Interviewer: This site on bacterial phosphinothricin N-acetyltransferase mixes exposed hydrophobic side chains with acidic and polar ones, mostly on helices. A binder has to cover the greasy part while accommodating its polar neighbours.

The target sequence is: MIREATTQDLPEILAIYNHAIVHTTAVYTYDETTLEERQHWFVDKVLAGIPVYVDVRDSKVVGFATYGSFRNWPAYQYTVEHSIYVHPDYQRQGIASRLLTQIEETLKARGYQTVVAGIDAANKGSIALHERHGFKHVGTMKKVGFKFDQWLDLAFYQKQLK

The starting design, a helical minibinder of 86 residues, is: MDADEVFDEIIELARELREYIKNGGDPDELRRLRARYLVIKRDLEEVIKNIEDEEERKTYERIKDMFVKGFERVVDREIERRRRER

The predicted pose of the binder on its target:
Amino acid sequence: MIREATTQDLPEILAIYNHAIVHTTAVYTYDETTLEERQHWFVDKVLAGIPVYVDVRDSKVVGFATYGSFRNWPAYQYTVEHSIYVHPDYQRQGIASRLLTQIEETLKARGYQTVVAGIDAANKGSIALHERHGFKHVGTMKKVGFKFDQWLDLAFYQKQLK
Amino acid sequence: MDADEVFDEIIELARELREYIKNGGDPDELRRLRARYLVIKRDLEEVIKNIEDEEERKTYERIKDMFVKGFERVVDREIERRRRER
């Protein structure tokens, strides 16, 4: 079941996020973060009126998603970038697709024009997911990330919501 | 009040502010939100004083800064938006 996150979801959101930091290229940082840093992030989202969605199965958070500004200048106000994370034990069960659908519906209802996804160019699964959802490739920045002792190419995808 | 309780209060107030903006609430509702904001800000300052771990306390100082600046900014933007739409 997809619903908006509460403060009680933050420990499970943190665990999913920290797994992504330590074990994947989904987050371009190196060290695990803390509950307090996720609390700071959550205050920011709620004050901005930006929902954080969780997918919950059997009282367990199995994924979360949100969005944020693409760039912090007023002319970008109708463009956002999304973030989607799935619990490592629940991969390939349609959770990312359900969360992405929810994000798109929210963005459409709120009048956004464009949603952007930055995806590790080596992440074939995420690219396929986004293509199935109608996202289009707009460019790949070569060697802009560095993690796991290797350079990472960042592929940008976008979808027009109107 | 402990850190978890004051954090819950911050989130609840932030959501009530967003609902106030969405529903076009009146000045009395805003006054009550601001009064509650001041109480929560004071409670947060007290909680921070009692955090022993320096890194946790630094992060809670950042939460306070975000809350204070963010609440005030959201209120100011809504007041200005209402003036422009007259």

What are our comparisons based on?

Designer: All structures and effects here come from computer predictions, not measurements. Each variant is made from, and compared with, the best design so far.

Interviewer: The binder's Phe7, in its first helix, rests against the target's Thr7, Leu10, Gln39 and Val43. True or false: F7Q strengthens predicted binding.

Designer: False; predicted binding gets far weaker. The variant has no reliable placement on the target. Probably a polar amide cannot replace the ring on this largely nonpolar patch.

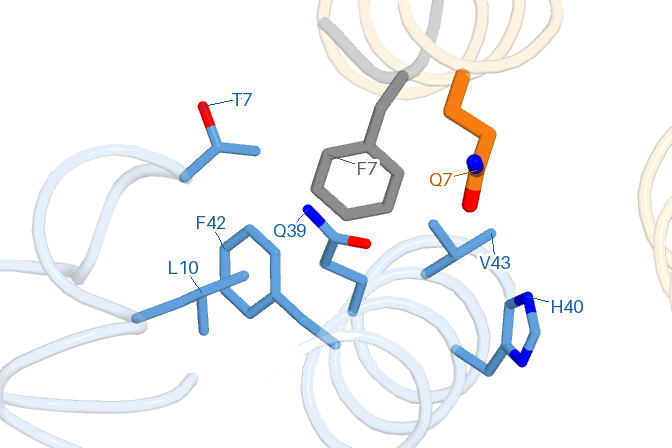
F7Q near target Thr7, Leu10, Gln39 and Val43, with the old side chain gray, the new one orange and target residues blue. Each close-up shows one of several predicted models, with close polar atoms joined by dashes; the description keeps to bonds found in a majority of the models.

Interviewer: Consider F7W/R18L/R62I. Besides Phe7, it replaces Arg18, which hydrogen-bonds to the backbone of target Leu47 and touches Gly49, and Arg62, which forms a salt bridge with target Glu37 and touches His40. Would it likely compromise the binder's hold?

Designer: Yes, the prediction is far worse, with no dependable binding arrangement. Tryptophan may be too bulky, and both arginines give way to nonpolar residues, but the blame cannot be divided.

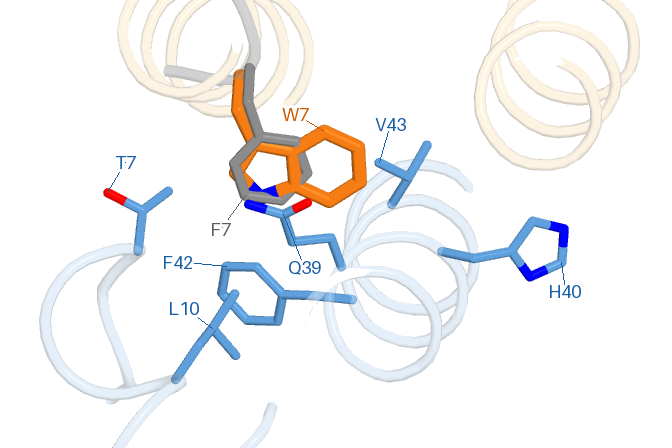
F7W, laid onto the earlier design's pose, near target Thr7, Leu10, Gln39 and Val43.

Interviewer: Could R18Q alone, at that contact with target Leu47 and Gly49, give a tighter hold?

Designer: No, the predicted hold stays similar. Gln18 keeps both the backbone hydrogen bond and the Gly49 contact, suggesting that a neutral donor serves as well as a charged one.

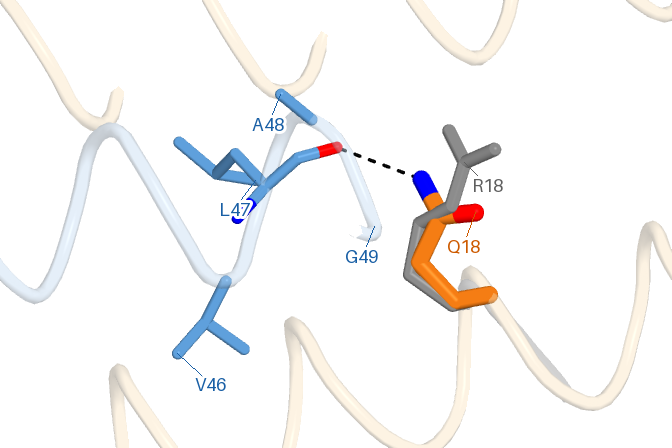
R18Q beside target Leu47 and Gly49.

Interviewer: Binder Arg15 hydrogen-bonds to the backbone of target Ala5 and lies against Val46. Can R15S be regarded as beneficial?

Designer: No, it is inconsequential in the model. Ser15 loses the hydrogen bond and only grazes Val46, so arginine's contacts apparently bring little net gain.

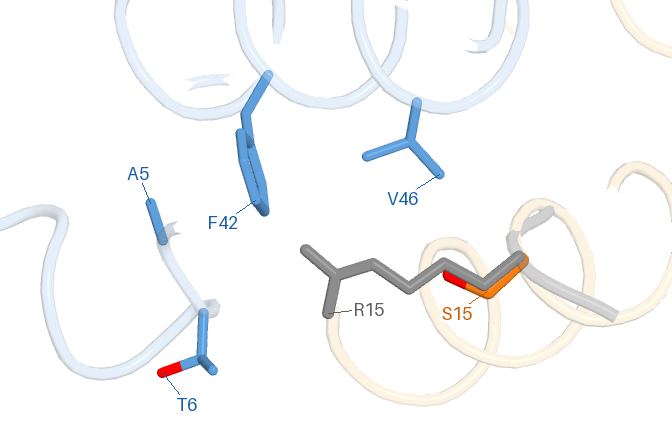
R15S near target Ala5 and Val46.

Interviewer: Binder Asp4 brushes target Gln39. In the third helix, Tyr60 leans on target Glu36 and hydrogen-bonds to Gln39, while Val74 just reaches Leu47. Does D4E/Y60A/V74L render the binder less effective?

Designer: Yes, it is predicted to be far less effective. Leu74 settles against Leu47, but Glu4 and Ala60 make no consistent contact, and binder Glu56 loses touch with target Glu36. Removing tyrosine's ring and hydroxyl is a plausible cause, though it is not isolated.

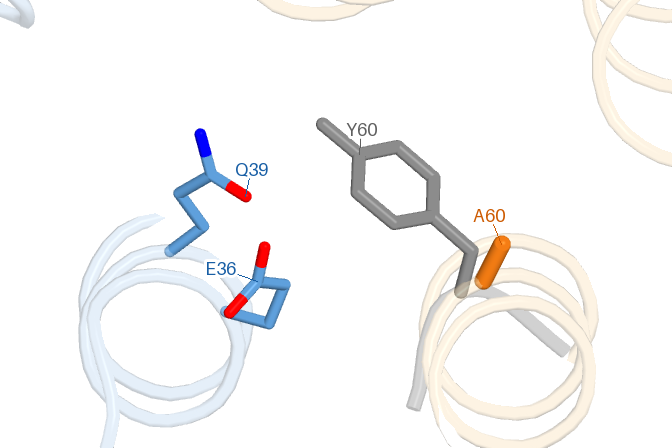
Y60A near target Glu36 and Gln39.

Interviewer: Binder Thr59 sits against target Glu36 and Glu37. Is it correct to say that T59V outperforms the best design so far?

Designer: Incorrect; it underperforms in the prediction. Val59 touches the same glutamates, so the contacts do not explain it. Valine has a methyl where threonine has a hydroxyl, which may suit these acidic neighbours less well.

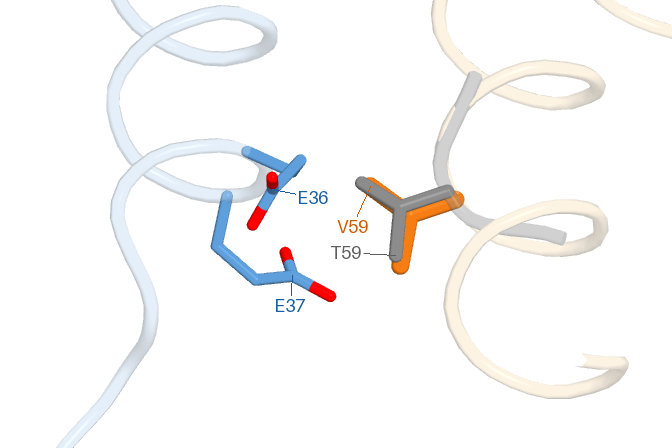
T59V beside target Glu36 and Glu37.

Interviewer: Binder Met66, also in the third helix, contacts target His40, Val43 and Asp44. True or false: M66L strengthens predicted binding.

Designer: True, modelled binding improves, and this becomes the best design so far. Leu66 keeps the same partners, and binder Phe7 now also reaches target Phe42. Leucine is less flexible than methionine and may seat the helices more snugly.

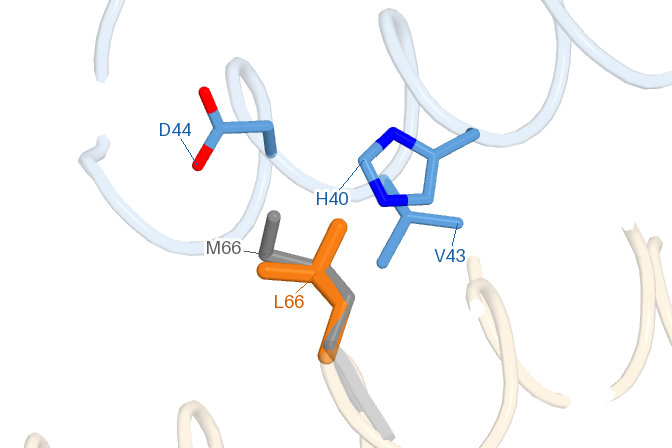
M66L against target His40, Val43 and Asp44.

Interviewer: The binder's Arg36, in its second helix, has no lasting contact with the target. Would R36K likely compromise the hold?

Designer: Unlikely; the predicted hold stays about the same. Lys36 keeps the charge and also stays clear of the target. Binder Arg18 loses its hydrogen bond to Leu47, at no evident cost.

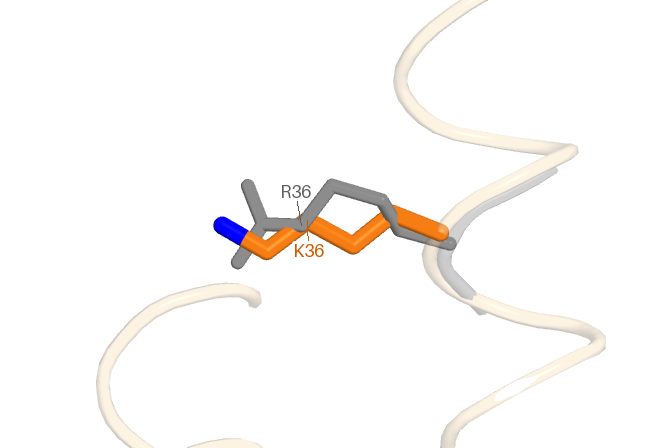
R36K, with no target residue close enough to be drawn.

Interviewer: In this model of the design carrying Leu66, binder Arg62 touches just target His40. Could R62T give a tighter hold?

Designer: No, a much looser one is predicted. Thr62 still meets His40, but neighbouring binder Ile63 loses contact with target Gln39. Threonine is short, branches near the backbone and favors helices less, so it may disturb how this stretch sits.

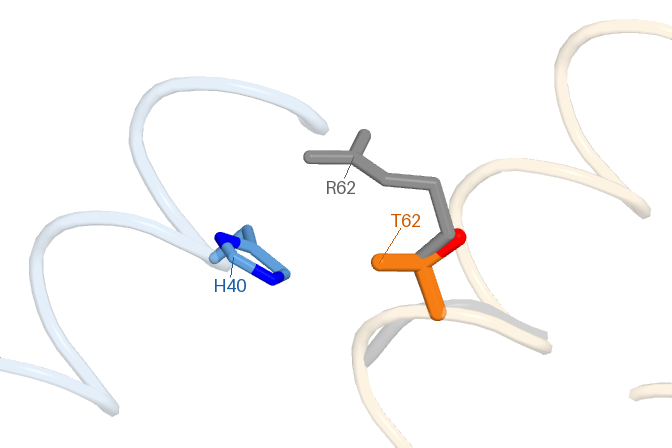
R62T beside target His40.

Interviewer: Binder Arg15 here forms a salt bridge with target Glu4, alongside its Ala5 and Val46 contacts. Arg18 meets target Leu47 and Gly49, and Glu56 presses against the like-charged target Glu36. Can R15M/R18Q/E56K be regarded as beneficial?

Designer: Yes, it is computed to be beneficial, and all three substitutions join Leu66 in the best design so far. Met15 keeps only the Val46 contact, Gln18 retains its predecessor's interactions, and Lys56 lies against Glu36. Relief of charge repulsion is a reasonable explanation, as is methionine's nonpolar fit, but no single substitution can claim the gain.

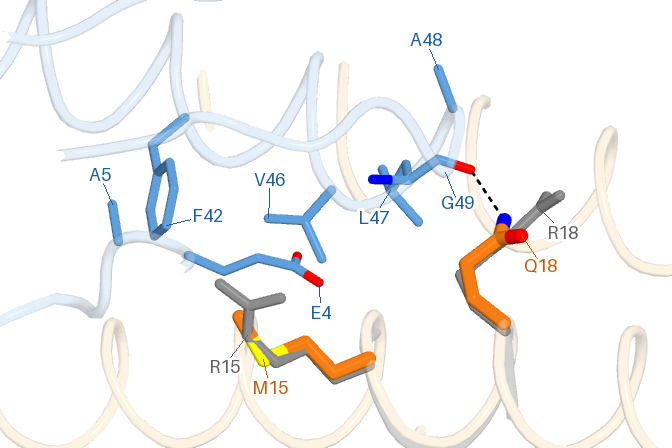
R18Q and R15M near target Glu4, Ala5, Val46, Leu47 and Gly49.

Interviewer: In this design, binder Arg62 pairs with target Glu37 and touches His40. Does R62Q render the binder less effective?

Designer: No, it is predicted to be about equally effective. Gln62 gives up the salt bridge and only skims His40. That suggests threonine's problem lies in its shape or helix preference more than in the missing charge.

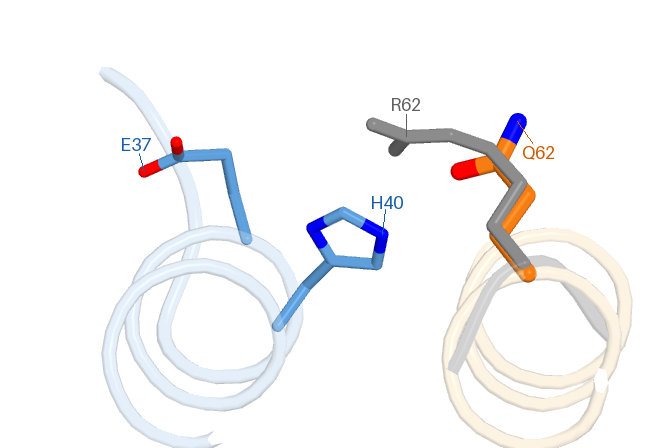
R62Q near target Glu37 and His40.

Interviewer: Binder Asp8 hydrogen-bonds to target Thr7. Is it correct to say that D8E outperforms the best design so far?

Designer: Incorrect; predicted performance is on par. Glu8 keeps the hydrogen bond and adds some packing against Thr7, while binder Phe7 slips away from target Phe42. Either acid seems to serve.

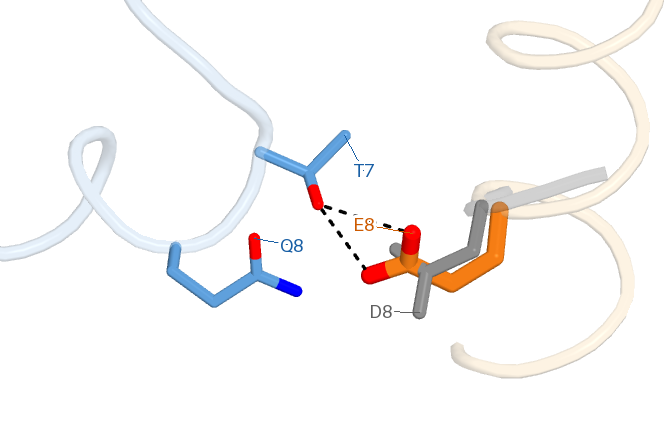
D8E beside target Thr7 and Gln8.

Interviewer: Binder Gly70, in the third helix, makes only glancing contact with target Leu47. True or false: G70S strengthens predicted binding.

Designer: False; the prediction is essentially unchanged. Ser70 and binder Phe71 both come to rest on Leu47. There seems to be room for a small side chain, but the extra contact brings no clear gain.

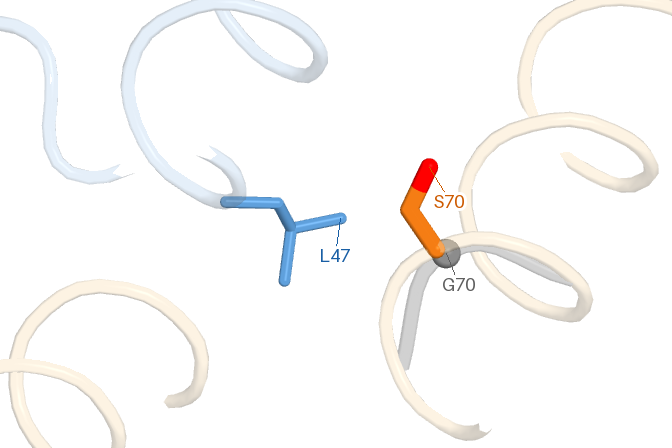
G70S beside target Leu47.

Interviewer: Binder Asp8 bonds to target Thr7, Met15 covers Val46, and Ile63 nestles against Gln39 and His40. Would D8S/M15F/I63F likely compromise the hold?

Designer: Yes, severely, according to the model. Ser8 loses steady contact, Phe15 stays on Val46, and Phe63 meets His40 and Val43 but not Gln39. Binder Tyr60 gains target His40 and Phe71 gains Leu47, yet Phe7 loses Leu10 and Phe42, and Ile11 loses Val46. The added rings may pry the first helix out of place, although the three effects cannot be separated.

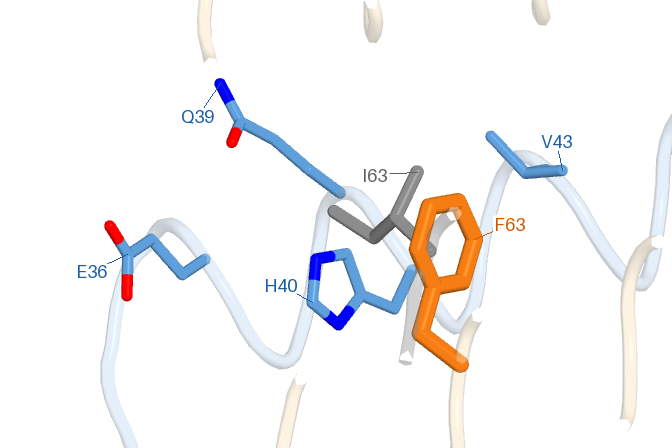
I63F near target Gln39, His40 and Val43.

Interviewer: Could I63H alone, at that contact with target Gln39 and His40, give a tighter hold?

Designer: No, the predicted hold is much looser. His63 touches Glu36 and His40, leaving Gln39. Binder Tyr60 loses its hydrogen bond to Gln39, Lys56 loses Glu36 and Phe7 loses Phe42, though Phe71 gains Leu47. A flat ring probably fits poorly in isoleucine's space, which would also be consistent with the Phe63 variant.

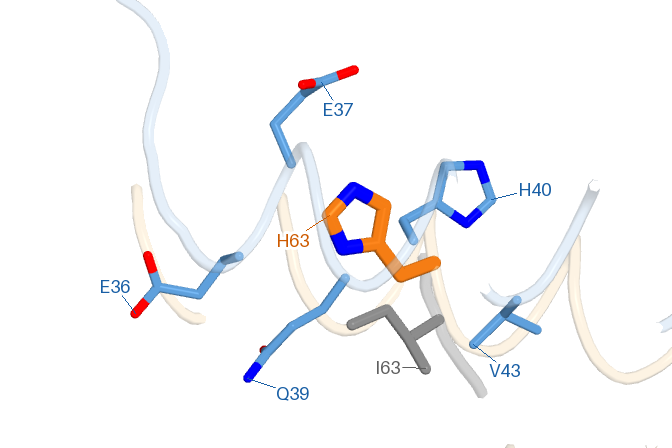
I63H near target Glu36, Gln39 and His40.

Interviewer: Which design is best overall?

Designer: The one carrying R15M/R18Q/E56K/M66L. It is predicted to bind far better than the starting design, with a confidently modelled interface.

Its sequence is: MDADEVFDEIIELAMELQEYIKNGGDPDELRRLRARYLVIKRDLEEVIKNIEDEEKRKTYERIKDLFVKGFERVVDREIERRRRER

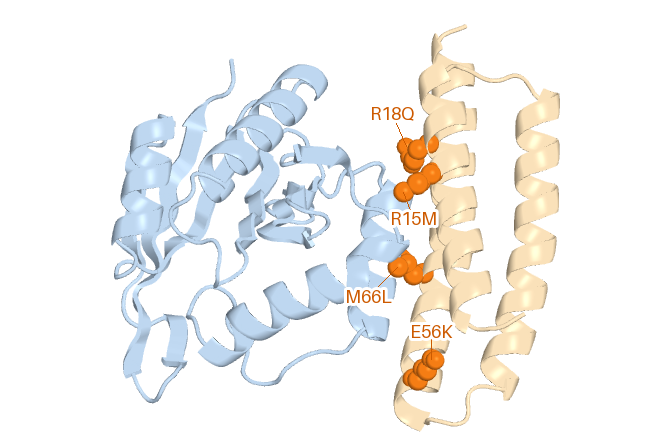
The final complex, with the target pale blue, the binder pale orange and side chains that differ from the start as orange spheres.

Interviewer: What does this target want from a binder?

Designer: The predictions favor a nonpolar core over target Leu10, Phe42, Val43, Val46 and Leu47. The binder's first helix supplies Phe7, together with Ile10, Ile11 and Ala14, which no variant changes. Its third helix flanks target His40 with Ile63 and Leu66, and leucine is preferred to methionine at 66.

Toward target Glu36, Glu37 and Gln39, the models favor keeping Thr59, probably Tyr60, and a long polar side chain such as arginine or glutamine at 62. Lys56 and Met15 are supported only as part of a combination. There is more latitude at binder positions 8, 15, 18, 36 and 70, where the single substitutions tried change little.

The predictions argue against glutamine at 7, valine at 59, threonine at 62 and histidine at 63, and less conclusively against tryptophan at 7, phenylalanine at 63 or alanine at 60. Overall, they appear to reward a well-fitted core more than extra contacts at its edge.